Interviewer: The target is a bacterial NAD(P)-dependent dehydrogenase of the short-subunit alcohol dehydrogenase family: MGKLEGKVAVITGGSSGMALASAMLFVEEGAYVFITGRKQEQLDEAVKLIGRNVTGVRGDAANLDDLDRLFDTVKREKGKIDVLFATLARARPPHWARLPSSTSMRPST

The starting nanobody, numbered sequentially along its chain, is: QVQLQESGGGLVQAGGSLRLSCAASGSIGRILLSTWYRQAPGKQREWVATMNYRGRATYASSVEGRFTLSRDNAKNTVYLQMNSLKPEDTAVYYCNLVDIYGEYWGQGTQVTVSS

A model of the two together, with the target as the first chain:
Amino acid sequence: MGKLEGKVAVITGGSSGMALASAMLFVEEGAYVFITGRKQEQLDEAVKLIGRNVTGVRGDAANLDDLDRLFDTVKREKGKIDVLFATLARARPPHWARLPSSTSMRPST
Amino acid sequence: QVQLQESGGGLVQAGGSLRLSCAASGSIGRILLSTWYRQAPGKQREWVATMNYRGRATYASSVEGRFTLSRDNAKNTVYLQMNSLKPEDTAVYYCNLVDIYGEYWGQGTQVTVSS
């Protein structure tokens, strides 16, 4: 039984990158995950890639109505959230807008 | 520190093939996800394909059946085999790798498909 058995996680931006990697690892540890993404095709393919214990909810996590619908879906289907992984603050800098940081990463670098 | 180098791009006639490589150097951990994106001038970056650490891959509908992901874990290298290329595949292709420590991007390699 995995470390997250019986847990419900919500992961914004879970159709790509670190969020998708986190979703896969959560599912491997027994969690059920809800992932979001703006583009239906990429979201559907991420759901297929994870393979089990996952629901994709199309939406823009920066849009409050879309977030409300996401949480309503989670409440209806699972009735709880144990983990919330929100990636809205990920930097998407222009090429010149990097600030000094020991852990800073740019998507295009 | 981890650096990614894409290679294998170039000019090819429609119907031709190219194989892109993405080689990671430095202290990269076990690669959890490998993704290719592309961006044509004046367009938004487009997802192309993703492969997970178990080797399962998914593809954008625009490239399914024509493009194939593969990897060589011993060399920390991911490949994108591109067959039956079309002018609309013309773009800069970017490699994205994820391990447990972070997410890494290459600088991009140009693919130009002439009619």

Designer: All the structures and binding outcomes here are computed predictions, not measurements.

Interviewer: The first step is E103→R, in the binder's CDR3. What happens?

Designer: Predicted affinity decreases sharply. E103 rests against the target's M18, and with arginine the binder has no reliable placement. The reversed charge or longer side chain may be responsible.

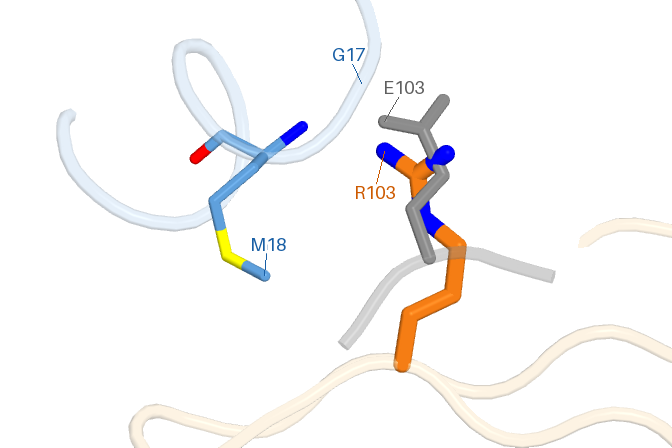
E103→R near the target's G17 and M18, with the old side chain gray, the new one orange and target residues blue. These views use one predicted model apiece and draw its polar contacts as dashes; the text follows the consensus of the predictions, so the two can differ.

Interviewer: What about T58→V, in CDR2?

Designer: There is a large decrease in predicted affinity. T58 lies against the target's E45 and L49, while the valine variant finds no dependable pose. Valine has almost the same shape, so threonine's hydroxyl may matter, although it shows no hydrogen bond to the target.

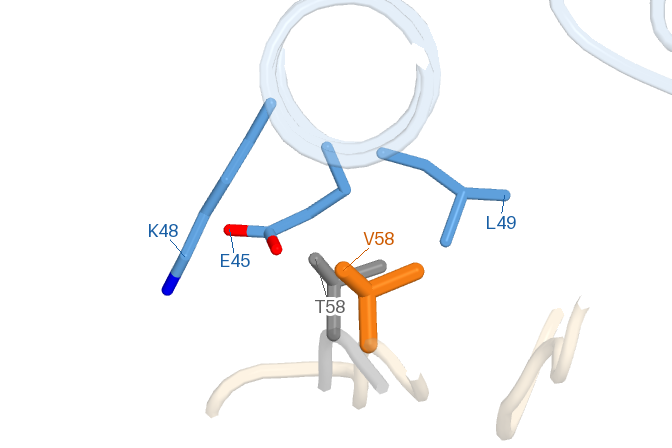
T58→V with the target's E45, K48 and L49.

Interviewer: And D99→S + E103→T, both in CDR3?

Designer: Predicted affinity decreases steeply, leaving no credible complex. D99 only grazes the target's M18, whereas E103 packs against it. Two negative charges disappear together, so neither swap can be singled out.

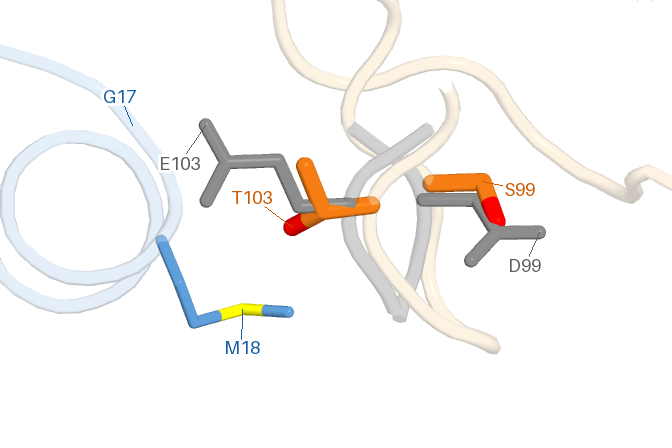
D99→S + E103→T beside the target's G17 and M18.

Interviewer: How does R56→I + V98→P fare?

Designer: Predicted affinity decreases greatly, and the binder's position becomes uncertain. In CDR2, R56 hydrogen-bonds to the target's K48 backbone and packs against L49. In CDR3, V98 covers the target's G17 and M18. Isoleucine's side chain cannot make that hydrogen bond, and proline may distort the loop.

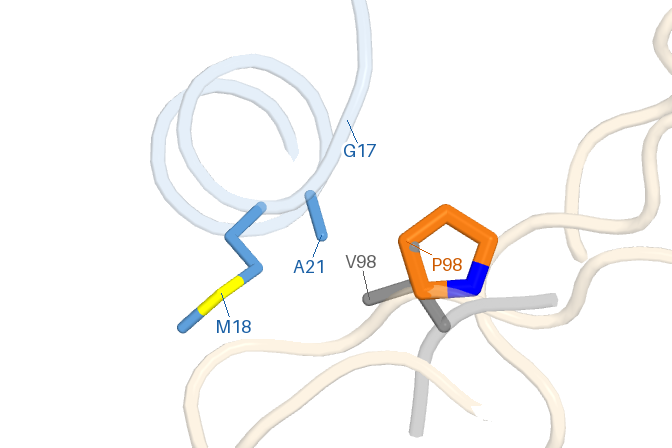
V98→P with the target's G17, M18 and A21.

Interviewer: What does L33→Y + T58→Y do?

Designer: It decreases predicted affinity. L33, in CDR1, originally nestles against the target's L20, A21 and M24. Now the binder docks elsewhere: Y33 meets the target's L64, L67, L88 and A91, while Y58 leaves E45 and L49 to contact F71 and hydrogen-bond to D72. One or both rings may be too bulky for the original site.

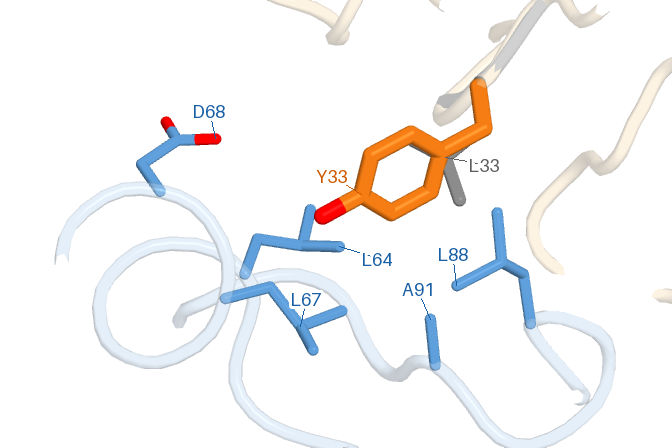
L33→Y with the target's L64, L67, D68, L88 and A91, the old binder laid onto the new pose.

Interviewer: Next is T50→V + Y53→N, in CDR2.

Designer: Predicted affinity decreases. V50 keeps threonine's contact with the target's L49. But Y53 packs against the target's M24 and E28 and hydrogen-bonds to E28, which the shorter asparagine hardly reaches. That loss is a plausible cause, though the swaps aren't separated.

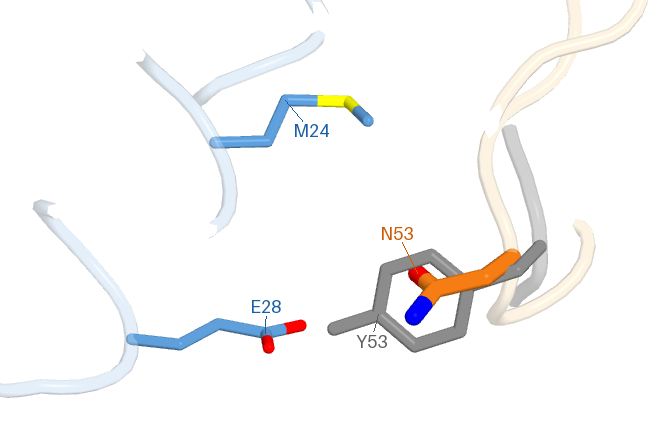
Y53→N near the target's M24 and E28.

Interviewer: And Y53→L + A57→G?

Designer: This pair decreases predicted affinity too. L53 just brushes the target's M24 and has no polar group for E28. A57's faint contact with the target's L49 fades with glycine, which may also loosen CDR2.

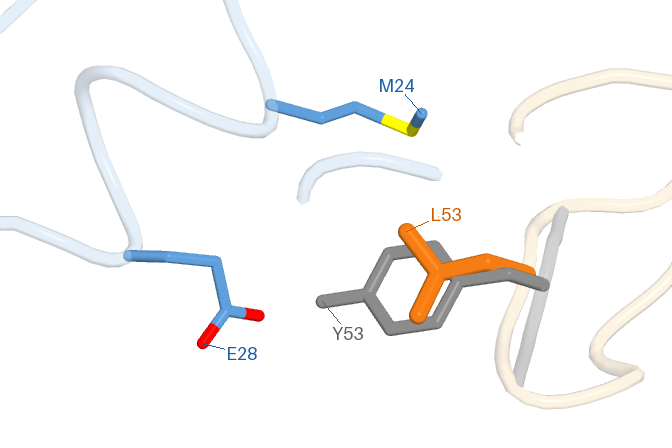
Y53→L near the target's M24 and E28.

Interviewer: What about Y53→K alone?

Designer: Predicted affinity increases, making this the current lead. The pose shifts, and lysine trades tyrosine's packing and hydrogen bond for a salt bridge with the target's E28. A long, positive side chain apparently suits that carboxylate, which neither asparagine nor leucine engages well.

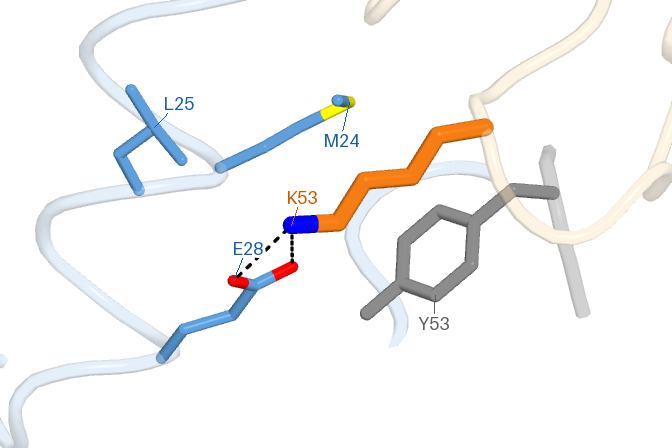
Y53→K with the target's M24, L25 and E28.

Interviewer: With K53 carried forward, what does L32→Y do in CDR1?

Designer: It brings a large decrease in predicted affinity. In the current lead, L32 sits against the target's A21. Tyrosine contacts L25 instead, and the binder shifts, perhaps because the ring cannot fit so close to the helix.

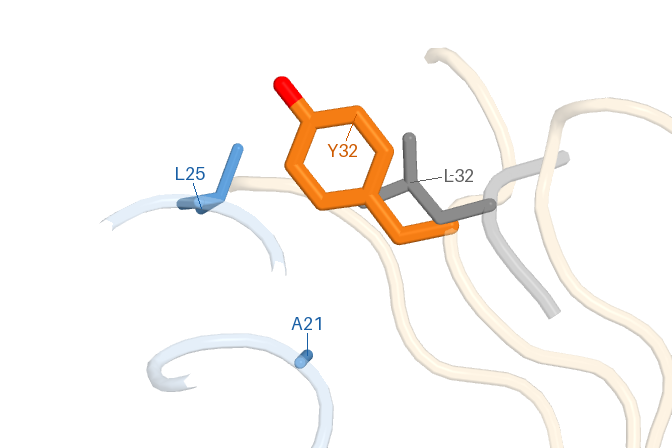
L32→Y beside the target's A21 and L25.

Interviewer: How about L33→V + Y101→R?

Designer: Predicted affinity increases, and both swaps join K53 in the current lead. The smaller V33 still contacts the target's L20, A21 and M24. In CDR3, Y101 rests on the target's R106, whereas R101 has no lasting partner. As the pose adjusts, the binder's W47 gains contact with the target's E41, and the binder's E103 with G17. The fit may be snugger, but neither swap earns the credit alone.

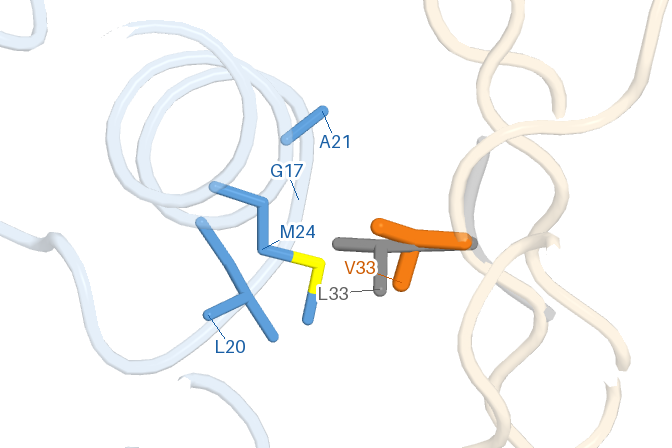
L33→V with the target's G17, L20, A21 and M24, the old binder laid onto the new pose.

Interviewer: On that design, what follows from R56→L + T58→I?

Designer: Predicted affinity decreases heavily, with no trustworthy pose. Leucine cannot reproduce R56's hydrogen bond to the target's K48 backbone, and isoleucine removes the hydroxyl beside E45. Although both original residues touch the target's L49, making them more hydrophobic doesn't appear to suit this partly charged helix.

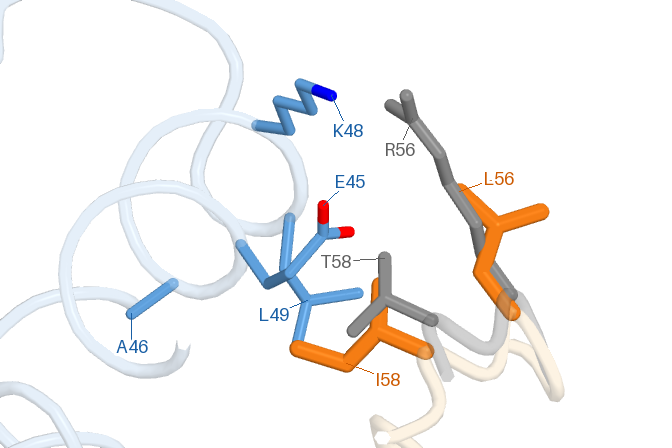
R56→L + T58→I with the target's E45, A46, K48 and L49.

Interviewer: And M51→D, in CDR2?

Designer: Predicted affinity decreases sharply. Both residues only skim the target's L49, so the contacts don't explain it. This position usually faces a nanobody's core, where a charge could disturb the loop's support.

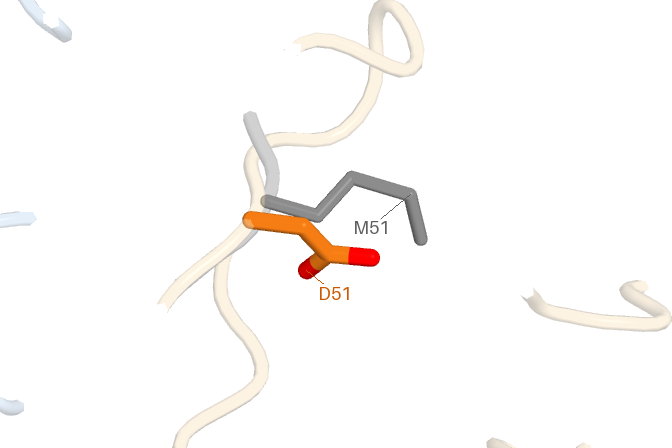
M51→D, with no target residue close enough to be drawn.

Interviewer: What happens with L32→I + I100→V?

Designer: Predicted affinity is essentially unchanged, so the current lead stays. I32 keeps the contact with the target's A21, while V100 loses isoleucine's light touch on M18 and L25. The pose shifts, bringing the binder's V98 against A21 too. These conservative swaps seem tolerated together.

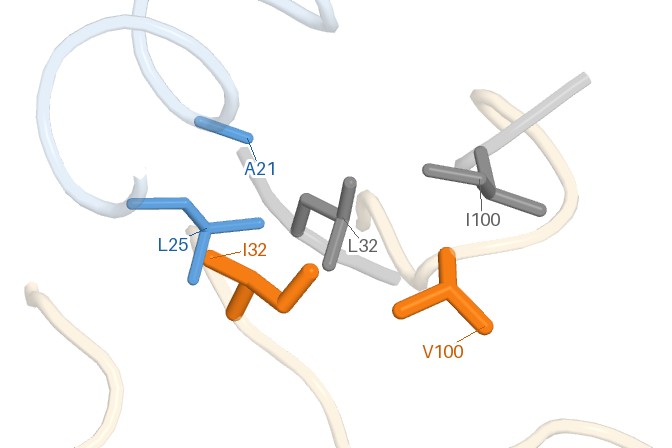
L32→I + I100→V near the target's A21 and L25.

Interviewer: Then N52→F + T58→D, in CDR2?

Designer: A large decrease in predicted affinity follows, and no convincing pose remains. N52 fits against the target's M24 and L49, where phenylalanine may be too big. Aspartate would put a negative charge beside the target's E45. Either could be responsible.

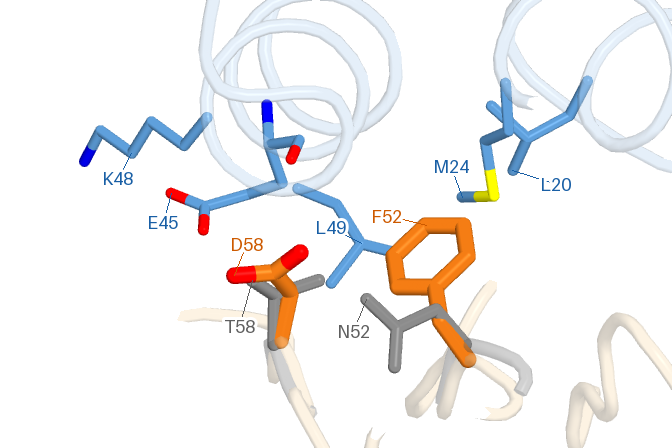
N52→F + T58→D with the target's L20, M24, E45, K48 and L49, the variant laid onto the earlier design's pose.

Interviewer: What about Y59→H, also in CDR2?

Designer: Predicted affinity holds about steady, and the swap isn't kept. Y59 grazes the target's E41 and E45, and histidine, in a shifted pose, only E45. This position seems peripheral.

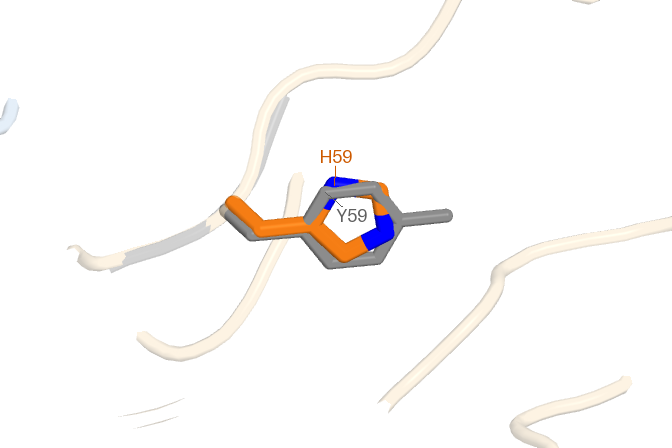
Y59→H, with no target residue near enough to be drawn.

Interviewer: And N52→F by itself?

Designer: Predicted affinity decreases drastically, again without a reliable pose. So this swap suffices for the loss, and the earlier pair says little about D58. The target's M24 and L49 are hydrophobic, but probably leave too little room for a ring.

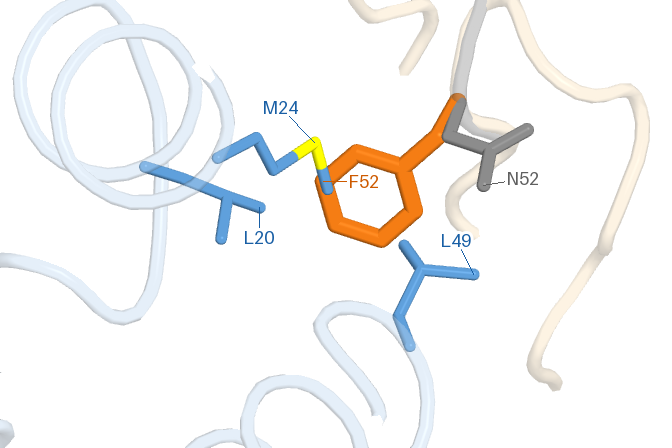
N52→F with the target's L20, M24 and L49, the variant laid onto the earlier design's pose.

Interviewer: How does L32→A + R56→Y turn out?

Designer: It decreases predicted affinity. The pose shifts and A32 scarcely reaches the target's A21. Y56 loses arginine's hydrogen bond to the target's K48 backbone and keeps only a trace of the L49 contact. Both losses could contribute.

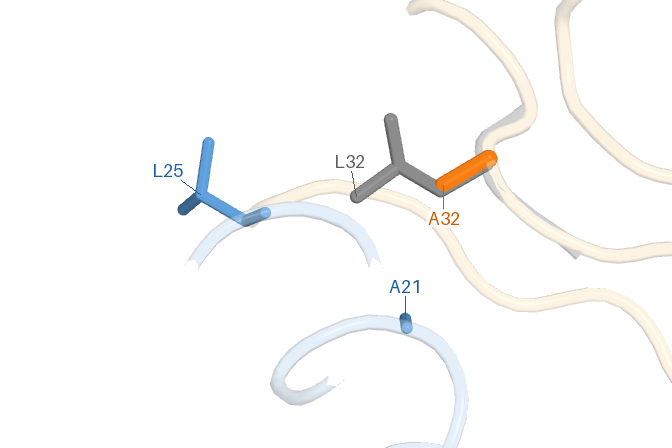
L32→A near the target's A21 and L25.

Interviewer: Which design is best overall?

Designer: The one carrying L33→V + Y53→K + Y101→R. Its predicted affinity is far higher than the start's, and its modelled interface is moderately confident. Its sequence is: QVQLQESGGGLVQAGGSLRLSCAASGSIGRILVSTWYRQAPGKQREWVATMNKRGRATYASSVEGRFTLSRDNAKNTVYLQMNSLKPEDTAVYYCNLVDIRGEYWGQGTQVTVSS

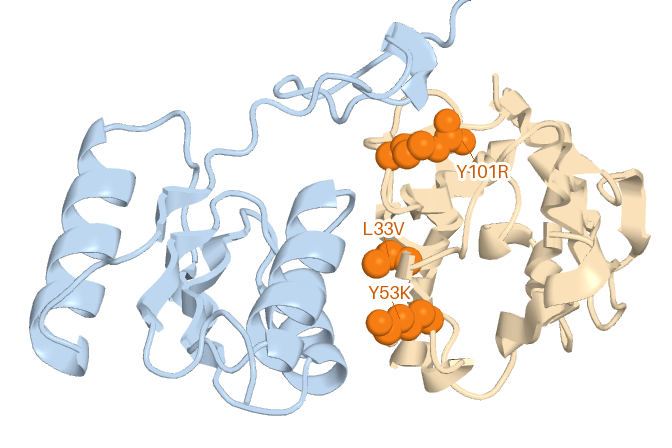
The whole final complex, with the target pale blue, the binder pale orange and side chains that differ from the start as orange spheres.

Interviewer: What does this target want from a binder?

Designer: The predictions favor compact hydrophobic side chains against the target's helix around L20, A21 and M24: leucine or isoleucine at binder position 32, and valine at 33, though that comes paired with R101. They also favor lysine at 53, opposite the target's E28.

Around the target's L49, they favor keeping the binder's small polar T50, N52 and T58, with R56 reaching the K48 backbone. The binder's V98 and E103 cover the target's G17 and M18, and E103 hydrogen-bonds to the M18 backbone. The framework contributes too, though no step probes it: W47 lies against the target's E41, Q42 and E45, while Y37 hydrogen-bonds to Q42 and S61 to E41.

The predictions argue against tyrosine at binder position 32, phenylalanine at 52, aspartate at 51, valine at 58 and arginine at 103. Every replacement of R56 also lowers predicted affinity, though always alongside another swap. Overall, they favor close fit and well-placed polar groups over added bulk.